# Designing a minibinder for a DUF3795 domain-containing protein

Target sequence: MSADKKLLAPCGLYCGVCSILIAYRDGNEKFKERLVALYGLKSPDEIRCEGCVSEERFAYCETCPIRDCCDKKGIEGCHQCDDFPCSLIEKFPLEVGKKVILRAIPEWKELGTEAWVEQEEKRYHCPDCDYALFRGAKRCRNCGIAVDLD

Starting binder: QSPLERQLDRASKESKSKSEFMLKAVIYLDDFKEENGISESEMMNIMKETAEKYEVDFEELFFLYN

Here is the predicted structure of the unmutated complex.
């Protein structure tokens, strides 16, 4: 299996395209400093994450009702839950994230994990120059075009 | 008034929407940073000030910049 299980967020927000994960994985100190400003953090050292399903999570991900629900049910993610979309999804606090969840979970169920991961990674690339982007990006930093990835 | 401020003021006057302004603004901000060697933290401060002055959302400007 080629998909990294640590990155398989049960809510469908694939961690492999998360800005925090990417900044930490790539050792991108400049991007970490910019993320510090976005999240109101004290230091780029706080930009650390090895995935939602790992022992090293970004602070904002340490508590998650959706992950807790899936753990309690003994399932990998919401794609294996007959109640999706449920009140936990409907109450997701970030509207852009909720929009992505509502698309990604049905796709994960239909495609299976490996094909879904491949599709998520492909989705978050610039359509013009194929530069790797992150979930939430609204412009390609490499070629400058506006993007609408979600 | 700095050259950056002149560019941003012109973009504000010429843009038909805040979205159009922000797309122009992030290019000017990025060019300014590269041309003047501005640190990441100072650039974020300038971006927050830009968002406040032109009444646009800092988070949206951030995601357009990055």
């Amino acid at each position: 299996m080629s998909a990294d299980k640590k990155l398989l967020a049960p809510c469908g927000l694939y961690c492999g395209v998360c800005s925090i994960l990417i900044a930490y994985r790539d050792g991108n100190e400049k991007f970490k400093e910019r993320l510090v400003a976005l999240y109101g953090l004290k230091s780029p050292d706080e930009i650390r994450c090895e995935g939602c399903v790992s022992e090293e999570r970004f602070a904002y991900c340490e508590t998650c009702p959706i992950r807790d629900c899936c753990d309690k049910k003994g399932i990998e993610g919401c794609h294996q839950c007959d109640d999706f979309p449920c009140s936990l999804i409907e109450k997701f606090p970030l509207e852009v994230g909720k929009k992505v969840i509502l698309r990604a979970i049905p796709e994960w169920k239909e495609l299976g994990t490996e094909a879904w991961v491949e599709q998520e990674e492909k989705r978050y690339h610039c359509p013009d120059c194929d530069y790797a982007l992150f979930r939430g990006a609204k412009r390609c930093r490499n070629c400058g075009i506006a993007v609408d990835l979600d | 008034q700095s050259p950056l401020e002149r560019q941003l003021d012109r973009a504000s006057k010429e843009s038909k929407s805040k979205s159009e302004f922000m797309l122009k603004a992030v290019i000017y901000l990025d060019d300014f940073k590269e041309e003047n060697g501005i640190s990441e933290s100072e650039m974020m401060n300038i971006m927050k000030e830009t968002a406040e002055k032109y009444e646009v959302d800092f988070e949206e400007l951030f995601f357009l910049y990055n």

All structures and binding effects here are computed by a model rather than measured.

## Helices 2 and 4

Q: What follows from mutating the binder's D to E at position 30, L to V at position 64 and N to D at position 66?

A: The candidate is computed to be unfavorable, and the starting design remains the baseline. Originally D30 forms a salt bridge with target R141, L64 touches target K138, and N66 hydrogen-bonds to target R34. The candidate has no reliable pose, so the cause is unclear.

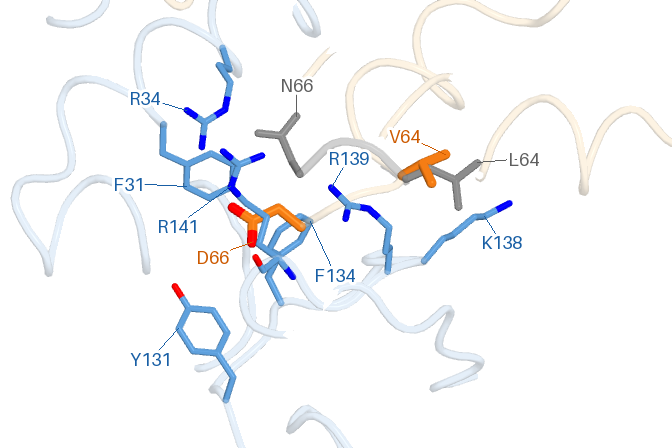
N to D at position 66 and L to V at position 64, overlaid on the earlier pose near target R34, F134 and K138 (old side chains gray, new orange, target blue). Throughout, dashed lines are the polar contacts of just the one model drawn; the text counts only contacts that most of the models share.

Q: What about L to A at position 23 with F to Y at position 62?

A: The modelled interface deteriorates sharply, and both are dropped. L23 only grazes target A146, whereas F62 lies against target R34, L35 and L38. A hydroxyl may suit that largely greasy patch poorly, though no dependable pose confirms this.

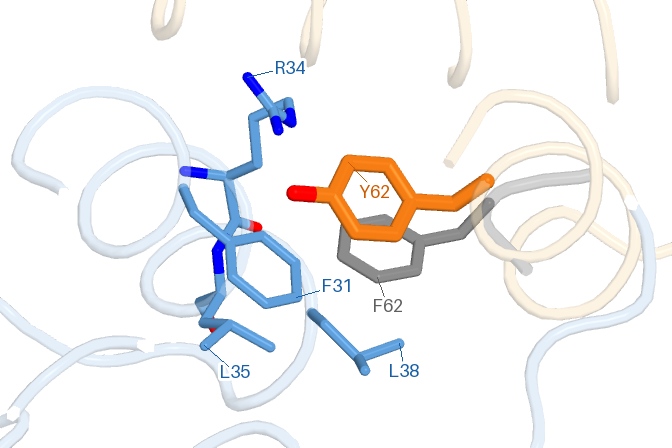
F to Y at position 62, overlaid near target F31, R34, L35 and L38.

Q: How does E to V at position 59 fare with L to V at position 64?

A: The pair is predicted to strengthen binding greatly and enters the baseline. E59 hardly reaches target L38, but V59 rests against it, plausibly a better match for a hydrocarbon side chain. V64 touches target K138 and R139, and binder L23 settles against target A146. Neither mutation is tested alone.

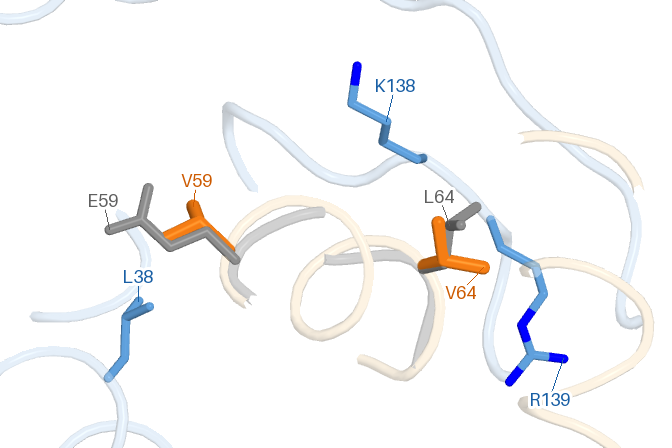
L to V at position 64 and E to V at position 59, with target L38, K138 and R139.

Q: Next, what about V to F at position 59, F to E at position 63 and N to Y at position 66?

A: They are expected to hurt badly and are discarded. No trustworthy pose emerges. F63 nestles against target L38, F134 and G136, where replacing a ring with a charge is probably costly.

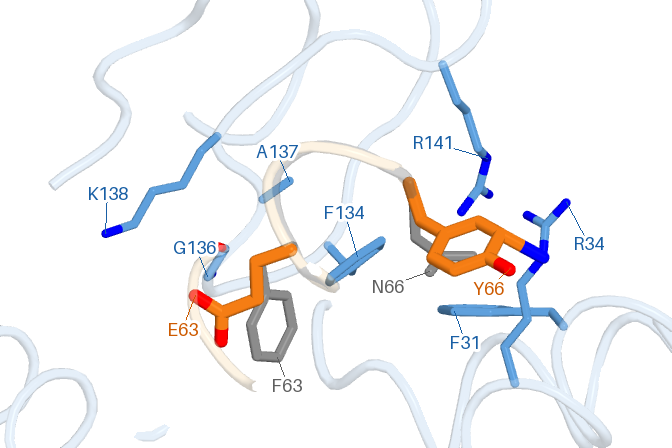
F to E at position 63 and N to Y at position 66, with target R34, F134 and G136.

## Helices 3 and 4

Q: What happens with E to W at position 40 and M to D at position 44?

A: The candidate is far inferior by the score and is set aside, its placement uncertain. Tryptophan cannot reproduce E40's salt bridge with target R34, and aspartate lacks the long nonpolar chain that M44 lays against target R34 and A37.

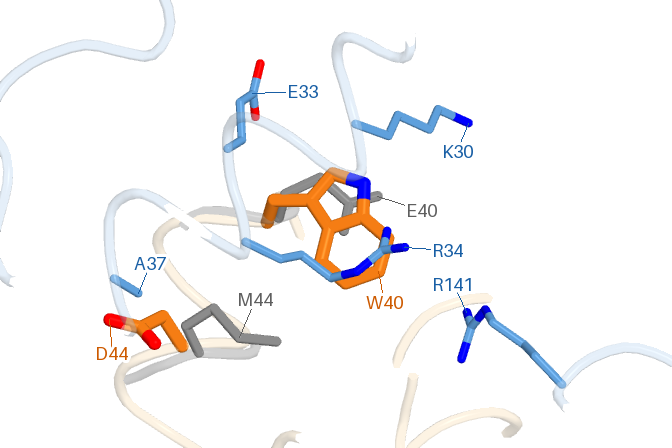
E to W at position 40 and M to D at position 44, overlaid near target E33, R34 and A37.

Q: How do Y to R at position 65 and N to L at position 66 compare with the baseline?

A: They are predicted to weaken binding and are not kept. L66 adds contact with target L35 but loses the hydrogen bond to target R34. R65 gives up backbone hydrogen bonds to target R139 and R141 and sits near R34, where like charges may repel. The binder shifts, and its D30 switches from R141 to R34.

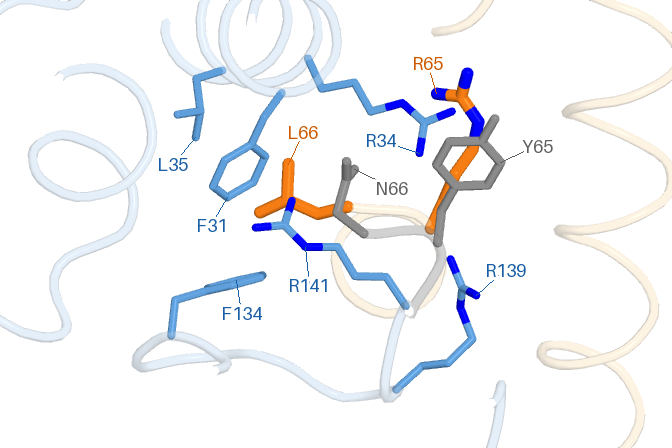
N to L at position 66 and Y to R at position 65, with target R34, L35 and R141.

Q: What comes of K to M at position 48, F to A at position 58 and F to E at position 62?

A: The modelled interface deteriorates severely, so the baseline stands. K48 only brushes target A37, but both phenylalanines cover target L38. Losing those rings may explain why the model cannot place the binder with confidence.

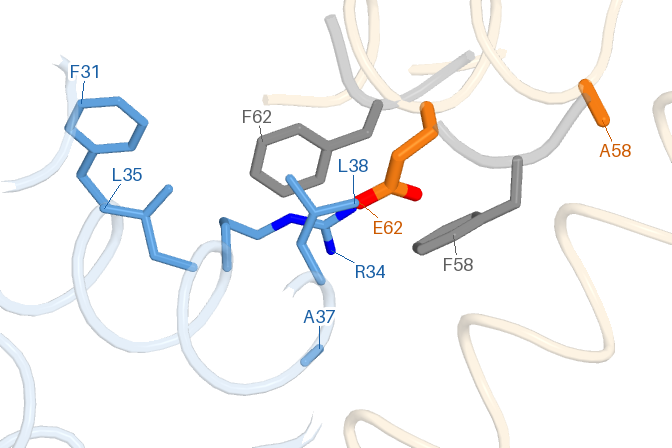
F to E at position 62 and F to A at position 58, with target R34, L35 and L38.

## Helix 2

Q: What is the effect of S to E at position 19 and L to H at position 23?

A: The pair is computed to be favorable and is carried forward. Neither residue at 19 touches the target consistently. H23 keeps L23's contact with target A146 but not with target R139, while binder K48 gains contact with target A37. These contacts do not readily explain the gain.

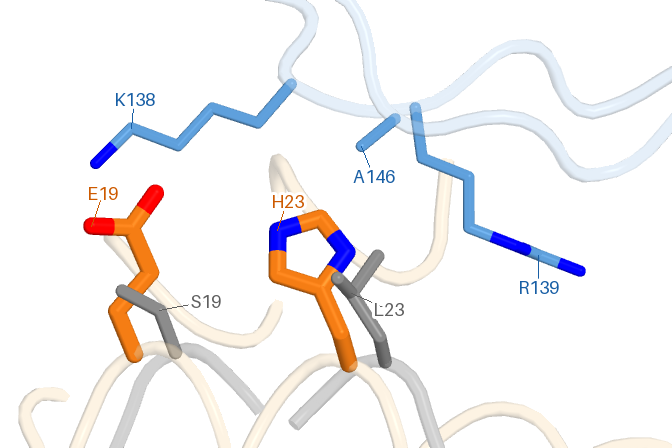
L to H at position 23 and S to E at position 19, with target K138, R139 and A146.

## The aromatic residues of helix 4

Q: What about F to W at position 62, F to Y at position 63 and Y to F at position 65?

A: The modelled interface improves, and all three join the baseline. W62 retains the old contacts, reaches target F31 and F134, and hydrogen-bonds to the backbone of target R34. Y63 preserves F63's contacts. F65 loses side-chain contact with target R141 but keeps its backbone hydrogen bonds. Binder F58 moves from target L38 to A37. The broader indole ring plausibly contributes, although no candidate isolates it.

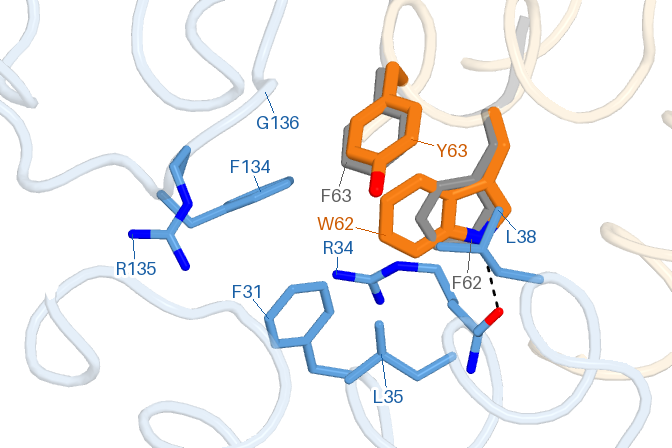
F to Y at position 63 and F to W at position 62, with target F31, R34, L38 and F134.

## Around the target's arginines

Q: How do D to H at position 30 and E to D at position 40 fare?

A: They are expected to hurt considerably and are rejected, with no credible pose. D30 now pairs with both target R139 and R141, a role mostly neutral histidine is unlikely to fill. D40 stays negative but may be too short for target R34.

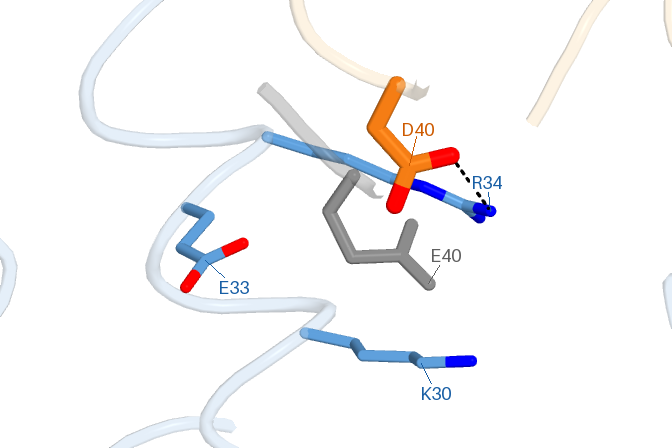
E to D at position 40, with target K30, E33 and R34.

Q: And D to W at position 30 with V to W at position 64?

A: This candidate is predicted to weaken binding greatly and is dropped. It removes the acid facing the two arginines and adds bulk beside target K138. With the pose unresolved, either could be responsible.

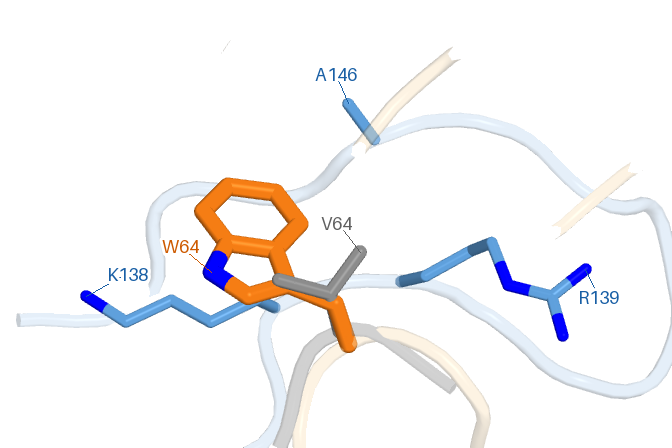
V to W at position 64, overlaid near target K138, R139 and A146.

Q: What results from E to M at position 40, Y to R at position 63 and N to P at position 66?

A: The set is computed to be highly unfavorable, leaving the baseline unchanged. No reliable arrangement emerges. Two polar partners of target R34 disappear, and R63 brings positive charge toward an already basic target loop.

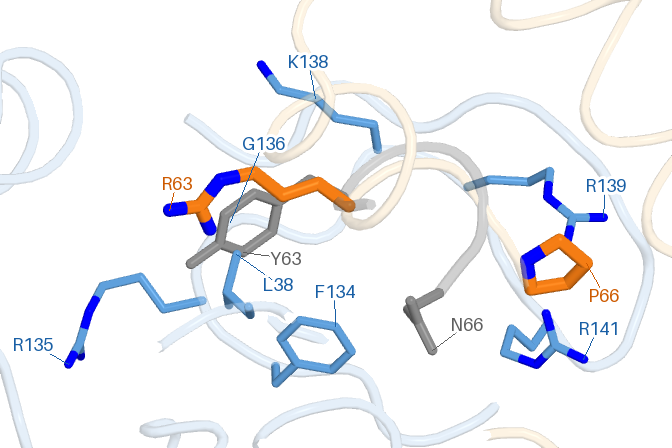
Y to R at position 63 and N to P at position 66, overlaid near target F134, K138 and R139.

## The surface around target L38 and F134

Q: What do M to H at position 44 and Y to A at position 63 do?

A: The modelled interface deteriorates markedly, and neither is retained. H44 hydrogen-bonds to the backbone of target A37 but loses contact with target R34. A63 keeps the backbone hydrogen bond with target K138 yet no longer touches L38, F134 or G136. Binder V59 also leaves L38. A new salt bridge from binder E60 to K138 apparently cannot offset these losses.

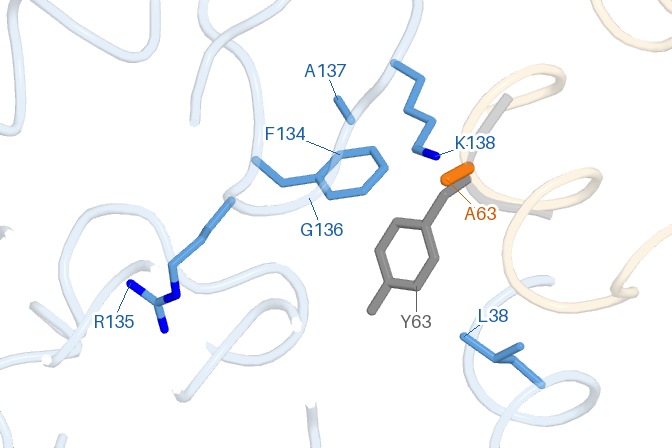
Y to A at position 63, with target L38, F134, G136 and K138.

Q: What about D to P at position 30, Y to W at position 63 and N to S at position 66?

A: By the score, the candidate is far inferior and is discarded. Proline removes the salt bridges and may disrupt helix 2. Without a dependable pose, the fit of W63 and S66 near target F134 is unknown.

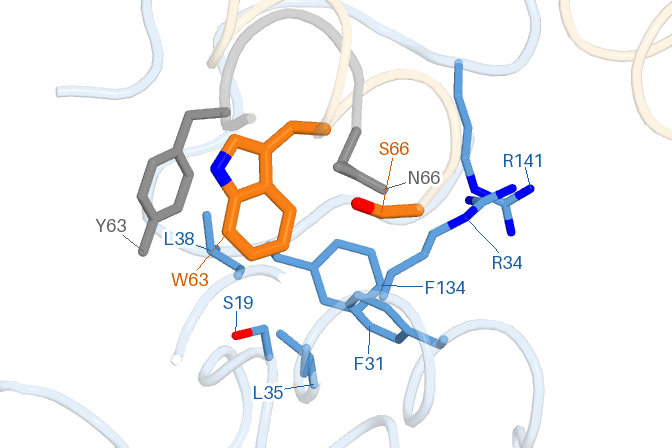
Y to W at position 63 and N to S at position 66, with target R34, L38 and F134.

Q: How does W to G at position 62 fare with V to S at position 64?

A: A large weakening of binding is predicted, so the baseline holds. The placement is uncertain, but glycine removes the ring spanning target F31, L35, L38 and F134, and serine offers target K138 less nonpolar surface.

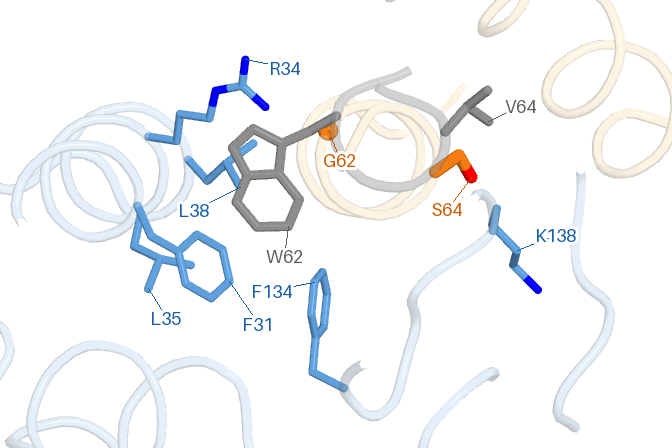
W to G at position 62 and V to S at position 64, with target F31, L38, F134 and K138.

Q: What follows from E to D at position 40, S to H at position 41 and W to M at position 62?

A: These are expected to hurt substantially and are not adopted. No convincing pose appears. S41 scarcely touches target E33, so likelier causes are the shortened acid and methionine's lack of the indole's breadth and hydrogen-bond donor.

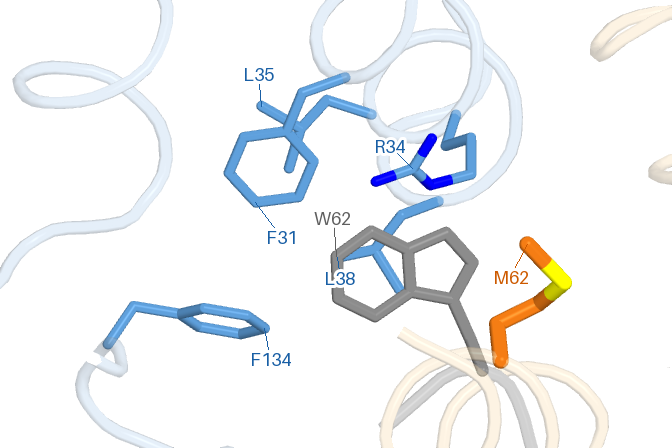
W to M at position 62, overlaid near target F31, R34, L38 and F134.

## Beside target R139 and A37

Q: What happens with V to D at position 26 and F to I at position 58?

A: The pair is computed to be strongly unfavorable and is dropped, with no settled pose. V26 leans on target R139, perhaps needing nonpolar contact more than an opposite charge. Isoleucine may also replace F58 poorly against target A37.

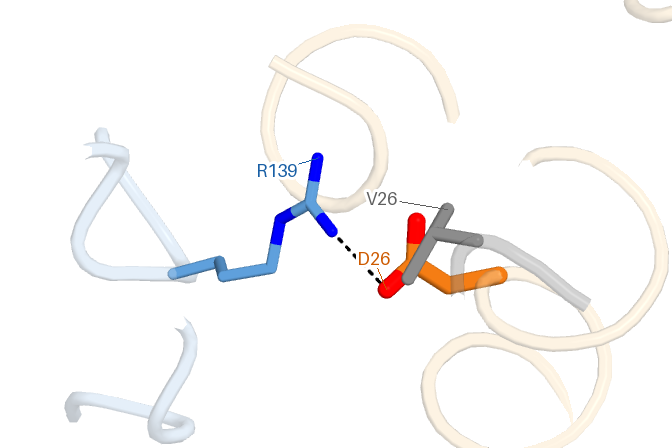
V to D at position 26, with target R139.

## What this target wants

The best design carries E19, H23, V59, W62, Y63, V64 and F65. It is far superior to the start by the score, and its interface is predicted with confidence.

Final binder: QSPLERQLDRASKESKSKEEFMHKAVIYLDDFKEENGISESEMMNIMKETAEKYEVDFVELWYVFN

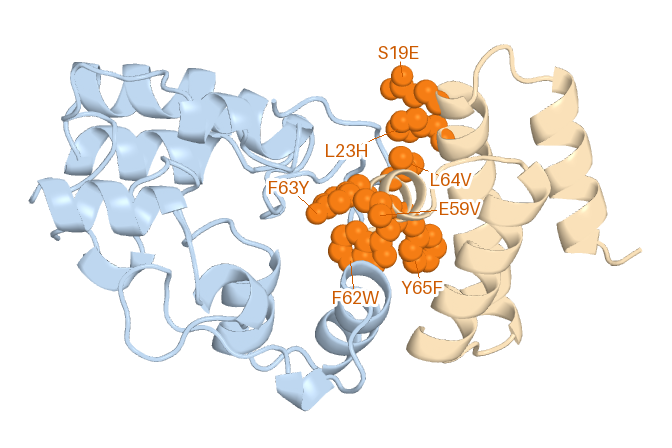
The final complex, with the target pale blue, the binder pale orange and mutated side chains as orange spheres.

The predictions favor a hydrophobic helix 4: W62 across target F31, L35, L38 and F134, F or Y at 63, and V59 against target L38. The backbone of binder residues 63 to 65 hydrogen-bonds to target K138, R139 and R141.

Around this core, they favor binder D30 facing target R139 and R141, binder E40 and N66 engaging target R34, and nonpolar support from binder V26, M44, F58 and V64.

They disfavor tiny or charged residues at 62 and 63, positive charge near target R34, and replacing either acid, even with the other acidic residue. Because every candidate combines mutations, each single-position preference remains an inference.